Interviewer: How does a nanobody grip a site where an acidic loop lies beside strands bearing greasy and aromatic side chains? That is the problem posed by this PRC-barrel domain protein from Actinoplanes.

The target sequence, possibly a single domain, is: MTEKAEDLGEPVAYLVLKDGVPVYAPSGDRIGTVEHVLADEPEDVFHGLLIRTSDGHRFAAGDQVAGLYENGAILTEPGERLTRPSPDLPEGRHAGALKRAWDWLVQPR

The starting nanobody, numbered sequentially along its chain, is: QVQLQESGGGLVQPGGSLRLSCAASGFTISSYHMGWFRQAPGKEREFVAASSSSGGTTNYADSVKGRFTISTDNAKNTVYLQMNSLNSGDTAVYYCAASPVLIGGRIREKYVDYWGQGTQVTVSS

The predicted pose of the binder on its target:
């Protein structure tokens, strides 16, 4: 089974990105799948992607996403460079988006 | 050390044919989607053709469809572009490219990992 990107189709807006699409590193290697698109739709703000990987969840902020497509997403960096959502209060440029990712993960469903 | 080395460019009359070659070293072309771009003087570089890494799919820019054929020889680690029925609009520097992804059947410059140095094709009467 190949884990690399094939044809990802055409560009899409975050509003139409399907849950479960594959997520790829810049190398074309598969990192995991989109579990949830974190956005503020009324304000038209894309915060990032919550990604399910083989070793847990990772978060890619909007500036860490190189492109969104019909059949997948591509990041600007490898998956191991992405931050894991955590109950600890995050700091830095992605702090708000990481908090949103954690809040989504821990909500009852 | 990764390298893509194009050859086969030159001067050709309208209606003529050329075959470009792109020899790869430092990686296996079957691991990448391989393709060709071109850039005419004063214009942005444009997509010409792509061959999927699996070898099952080829795609062409509308301006070259039916006249150009991309192919690969995995044993020689080489990609080819057969250019037939050439016209003055085909005058450009042609670049070989390797990309790990296809977007809508094409290689996109922003995802190209490796570029060749380019080979000049000039179509003149």
């Amino acid at each position: 089974m190949t884990e690399k990107a094939e044809d990802l189709g055409e560009p899409v807006a975050y509003l139409v990105l399907k849950d479960g699409v594959p997520v790829y590193a810049p190398s074309g290697d598969r990192i995991g799948t989109v579990e949830h698109v974190l956005a503020d739709e009324p304000e038209d703000v894309f915060h990032g992607l919550l990604i399910r990987t083989s070793d847990g969840h990772r978060f890619a902020a909007g500036d860490q996403v190189a492109g969104l497509y019909e059949n997948g997403a591509i990041l600007t960096e490898p998956g191991e460079r992405l931050t894991r959502p955590s109950p600890d209060l995050p700091e830095g440029r992605h702090a708000g988006a990481l908090k949103r990712a954690w809040d989504w993960l821990v909500q009852p469903r | 050390q990764v390298q893509l080395q194009e050859s086969g460019g030159g001067l050709v009359q309208p209606g003529g044919s050329l075959r470009l070659s792109c020899a790869a070293s430092g990686f296996t072309i079957s691991s990448y989607h391989m393709g060709w771009f071109r850039q005419a003087p004063g214009k942005e570089r444009e997509f010409v053709a792509a061959s999927s890494s699996s070898g099952g799919t080829t795609n062409y820019a509308d301006s070259v469809k039916g006249r150009f054929t991309i192919s690969t020889d995995n044993a020689k680690n080489t990609v080819y572009l057969q250019m037939n029925s050439l016209n003055s609009g085909d005058t450009a520097v042609y670049y070989c490219a390797a990309s790990p992804v296809l977007i809508g059947g094409r290689i996109r410059e922003k995802y190209v990992d490796y570029w060749g140095q380019g080979t000049q094709v000039t179509v003149s009467s």

Designer: The loop offers hydrogen bonds and the strands offer surface to bury. The starting binder reaches both through CDR3, meeting target D7, L8 and G9 in the loop and A66, Y69 and I74 in the strands. All structures and binding changes here are computed predictions, unconfirmed by measurement.

Interviewer: What does P100L do in the binder's CDR3?

Designer: It is predicted to diminish binding sharply. The proline rests against target S27, whereas the leucine variant cannot be placed reliably. Proline restricts the backbone, so it may hold CDR3 in shape.

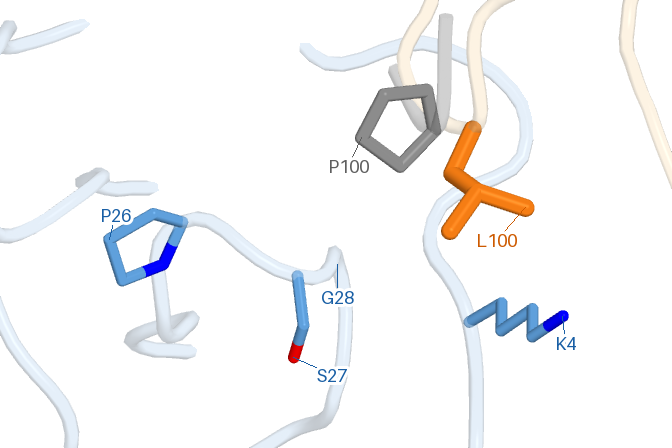
P100L is shown near target K4, P26, S27 and G28, with the old side chain gray, the new one orange and target residues blue. These views use one predicted model apiece and draw its polar contacts as dashes; the text follows the consensus of the predictions, so the two can differ.

Interviewer: And R108F, further along that loop?

Designer: The modelled interface deteriorates. The arginine only grazes target E10, and phenylalanine finds no lasting partner. The binder shifts, separating its V101 from target A5 and costing K110 its hydrogen bond and Y111 its packing at target A66. A hydrophobic ring with nothing to bury against may disturb the loop.

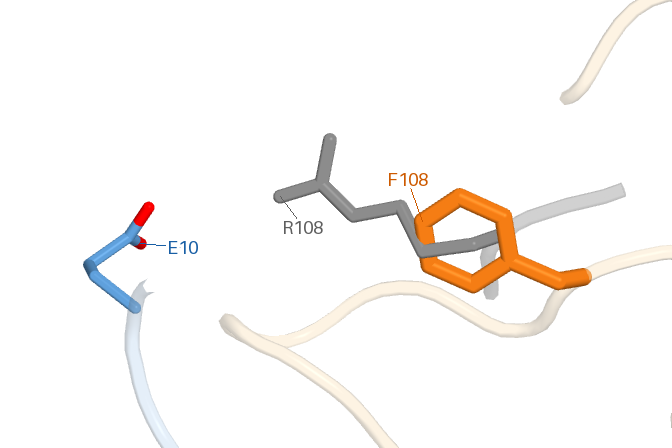
R108F is shown with target E10.

Interviewer: How does I103Y fare?

Designer: It is a far poorer predicted binder. The isoleucine nestles against target L8 and Y69, and with tyrosine no dependable arrangement emerges. The space probably suits isoleucine's shape too closely to accept a ring.

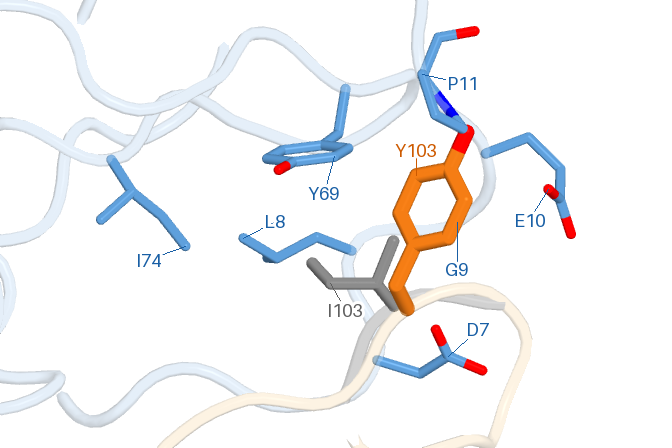
I103Y, overlaid on the earlier design's pose, is shown with target L8, Y69 and I74.

Interviewer: What about I103L at the same position?

Designer: That is predicted to bind much more weakly. Leucine still touches target L8 and Y69 and adds I74, but the binder moves. Its V101 leaves target A5 and I74, and K110 loses its bond to A66. Leucine and isoleucine are the same size, so branching, and hence shape, seems to matter here.

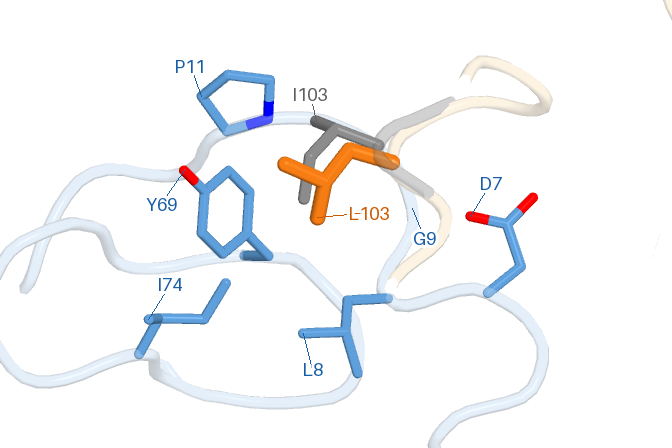
I103L is shown with target L8, Y69 and I74.

Interviewer: What happens with K110L?

Designer: Predicted binding diminishes. The lysine hydrogen-bonds to the backbone of target A66, which a leucine side chain cannot do, and the leucine makes no stable contact. Binder H33 gains a bond to the backbone of target A5, apparently without compensating.

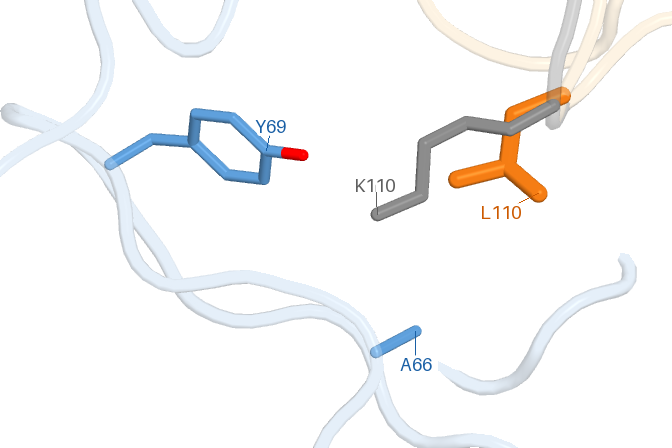
K110L is shown with target A66 and Y69.

Interviewer: And D113L, toward the end of CDR3?

Designer: The modelled interface improves, and this becomes the baseline. Aspartate brushes target P26, while leucine brushes both P26 and S27. Such faint contacts explain little, but removing a negative charge near an acidic target may help, as may offering a nonpolar neighbor to the proline.

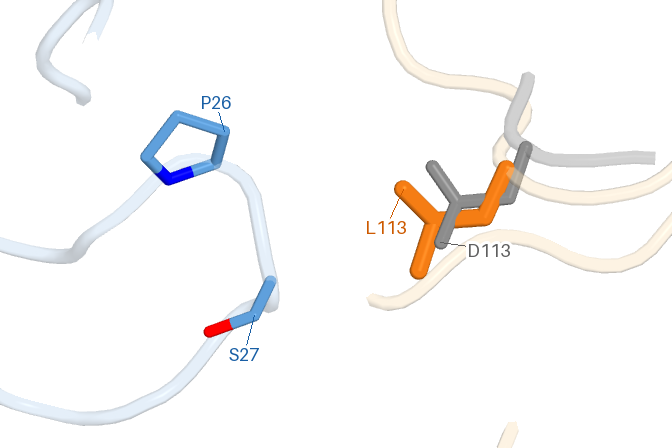
D113L is shown with target P26 and S27.

Interviewer: With D113L carried forward, what does L102Y do?

Designer: The modelled interface deteriorates badly. The leucine lies against target D7 while its backbone pairs with those of E6 and L8. The tyrosine variant has no trustworthy placement, perhaps because a ring interferes with that close pairing.

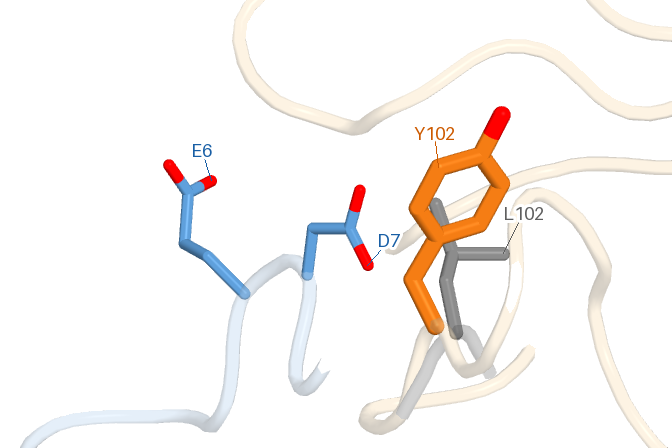
L102Y is shown with target E6 and D7.

Interviewer: How does the round with P100H go?

Designer: It gives a poorer predicted binder. The baseline's proline sits against target S27 and G28; histidine keeps S27 but exchanges G28 for K4. Meanwhile, binder V101 loses target A5, and Y111 loses its bond to A66 and its packing against Y69. Together with P100L, this suggests that a compact, rigid residue here positions the rest of CDR3.

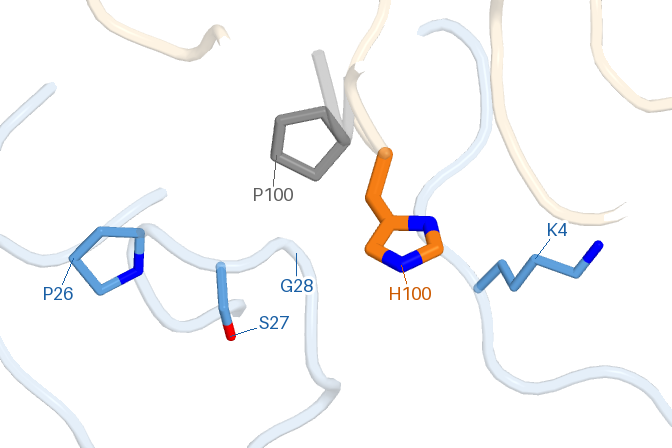
P100H is shown with target K4, P26, S27 and G28.

Interviewer: What about G105K?

Designer: It is predicted to bind far more weakly. Glycine's backbone hydrogen-bonds to target D7, and lysine's does too, so the contacts do not explain the drop. A positive charge near an aspartate looks attractive, but the loop may need backbone angles that glycine adopts most easily.

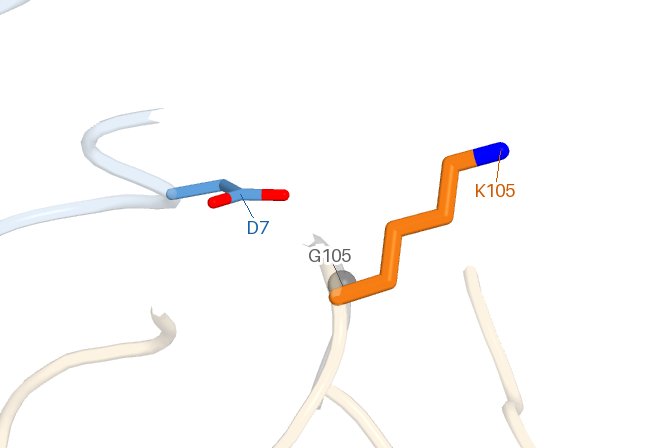
G105K is shown with target D7.

Interviewer: And L102F?

Designer: This mutation is predicted to diminish binding greatly. Where leucine contacts target D7 and pairs with the E6 and L8 backbone, phenylalanine leaves the binder's position uncertain. Since tyrosine does likewise, the likely trouble is the ring they share rather than tyrosine's hydroxyl.

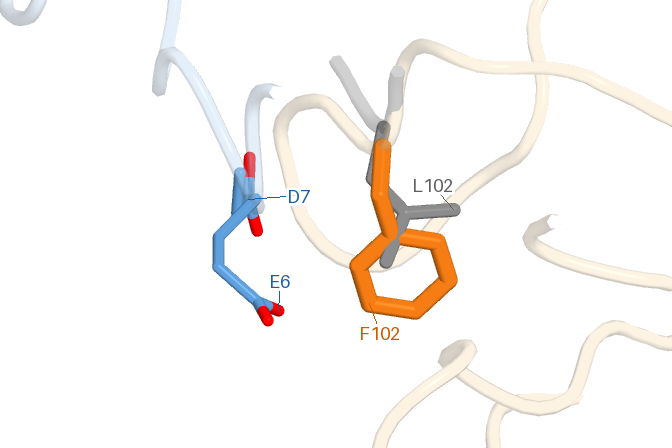
L102F, overlaid on the earlier design's pose, is shown with target E6 and D7.

Interviewer: What comes of Y111W, also in CDR3?

Designer: A much poorer predicted binder. The tyrosine lies against target A66, Y69 and I74, and hydrogen-bonds to Y69 and the A66 backbone. Tryptophan keeps the packing with A66 and I74 and reaches P26, but gives up Y69 and the hydrogen bonds. Binder K110 also loses its bond to A66. Tyrosine's ring and hydroxyl seem to serve this partly polar patch together.

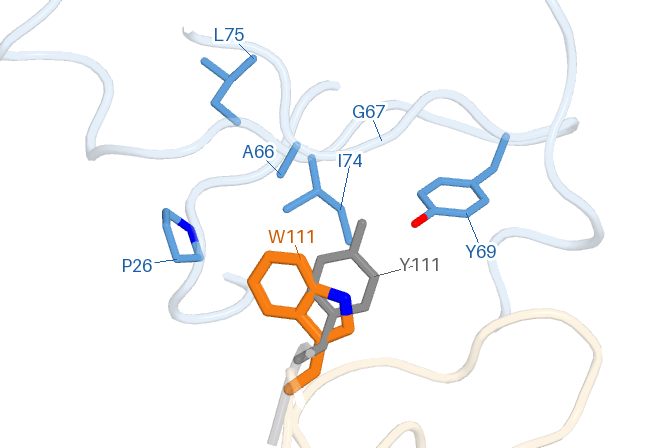
Y111W is shown with target P26, A66, Y69 and I74.

Interviewer: Over in CDR1, what does Y32Q do?

Designer: Predicted binding is essentially unchanged, so the baseline stays. Tyrosine only skims target K4 and S27, and glutamine has no persistent contact. The ring probably contributes little at this edge.

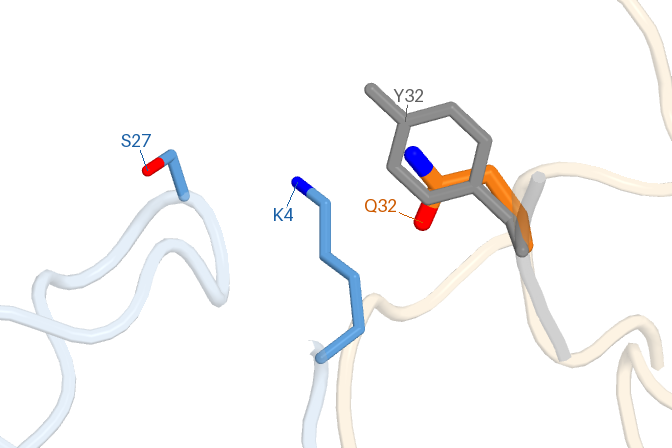
Y32Q is shown with target K4 and S27.

Interviewer: Back in CDR3, how does V101F fare?

Designer: It is predicted to boost binding, and it joins D113L in the baseline. Valine touches target A5 and I74. Phenylalanine gives up A5, keeps I74 and extends to L8, Y24, P26 and G28. The ring appears to fill a largely nonpolar hollow between the loops and strands that valine only partly occupies.

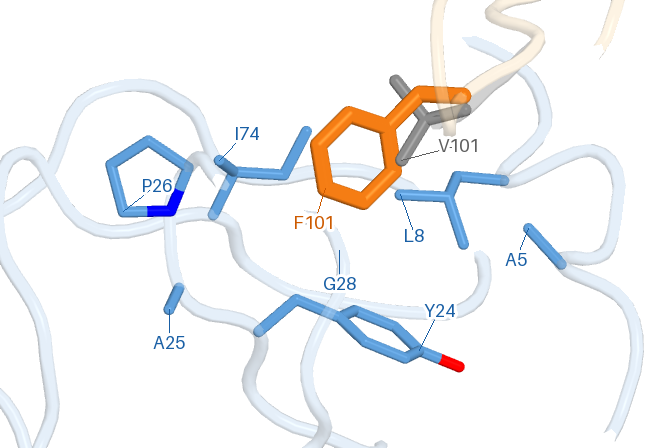
V101F is shown with target A5, L8, Y24, P26, G28 and I74.

Interviewer: On that baseline, what about R108N?

Designer: The modelled interface holds level, and the mutation is not kept. Neither arginine nor asparagine engages the target consistently. The positive charge therefore looks dispensable, which suggests that R108F suffers from adding a hydrophobic ring, although it is made on an earlier baseline.

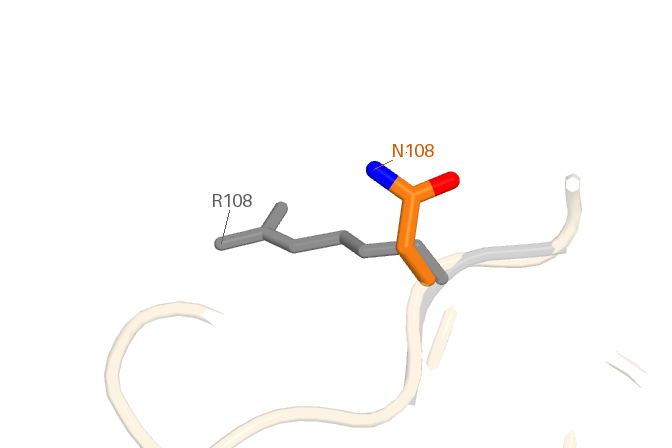
R108N is shown with no target residue close enough to be drawn.

Interviewer: And T57I, in CDR2?

Designer: It is predicted to bind about as tightly as the baseline, and is not carried forward. Threonine has no regular partner, whereas isoleucine leans on target E6. Binder S54 also gains a hydrogen bond to E6, and H33 one to its backbone. These additions bring no clear gain, perhaps because an exposed glutamate is already well served by water.

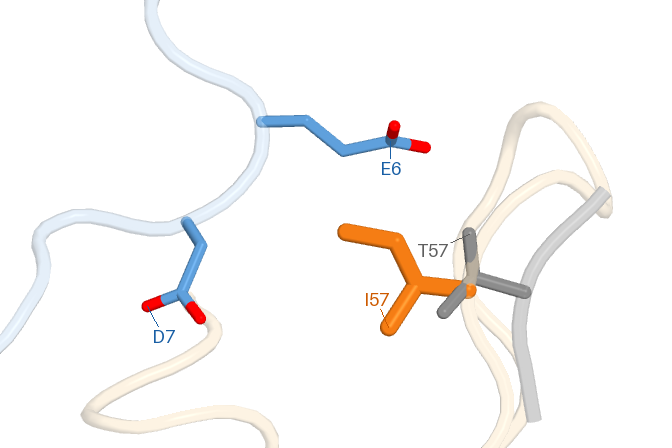
T57I is shown with target E6 and D7.

Interviewer: What does G104D do in CDR3?

Designer: The modelled interface deteriorates severely. Glycine's backbone hydrogen-bonds to target D7 and to the backbone of G9, while the aspartate variant finds no convincing position. It may crowd this close approach, and its charge could be repelled by target D7 and E10.

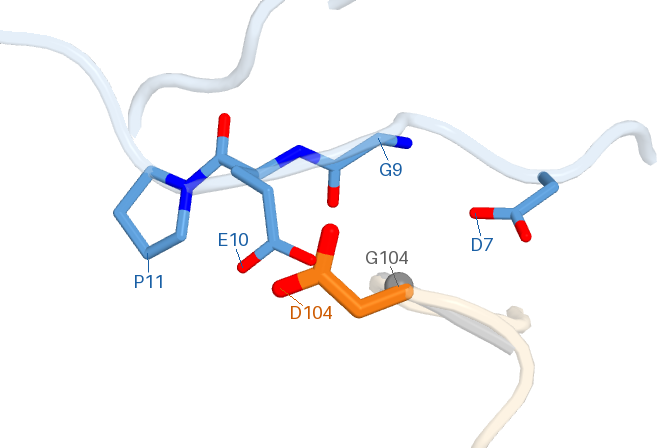
G104D, overlaid on the earlier design's pose, is shown with target D7, G9 and E10.

Interviewer: Which design comes out best overall?

Designer: The one carrying V101F+D113L. It is a far better predicted binder than the start, and its interface is modelled with confidence.

Its sequence is: QVQLQESGGGLVQPGGSLRLSCAASGFTISSYHMGWFRQAPGKEREFVAASSSSGGTTNYADSVKGRFTISTDNAKNTVYLQMNSLNSGDTAVYYCAASPFLIGGRIREKYVLYWGQGTQVTVSS

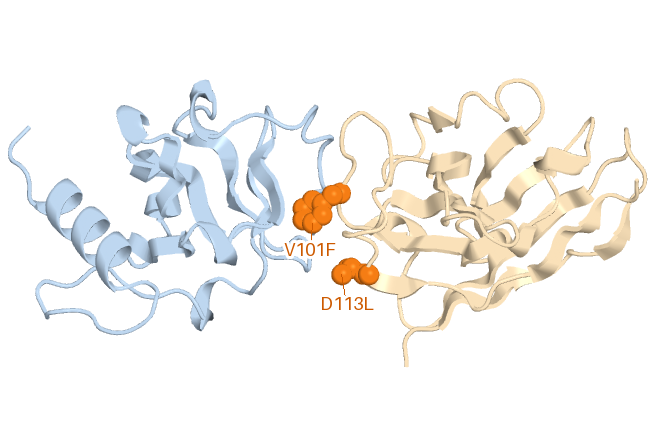
The whole final complex is shown with the target pale blue, the binder pale orange and the side chains changed by V101F+D113L as orange spheres.

Interviewer: So what does this target want from a binder?

Designer: The predictions favor a CDR3 that follows the acidic loop with its backbone and fits its side chains closely to the neighboring surface. Binder L102, G104 and G105 supply backbone hydrogen bonds along target D7 to G9, with leucine preferred over aromatics and both glycines best retained. Rigid P100 sits by target S27 and G28, and I103 presents its particular branched shape to L8 and Y69.

They also favor an aromatic ring at binder position 101, among target L8, Y24, P26 and I74, and leucine over aspartate at 113, beside target S27. At the strands, K110 provides a donor for the target's A66 backbone, and Y111 combines packing with hydrogen bonds to A66 and Y69. Binder positions 32 and 57 tolerate the changes tried, and 108 accepts a polar replacement.

The things to avoid are rings at binder positions 102 and 103, phenylalanine at 108, and substitutions that sacrifice the bonds to target A66. An added contact is worth little in these predictions if it dislodges the rest of the loop.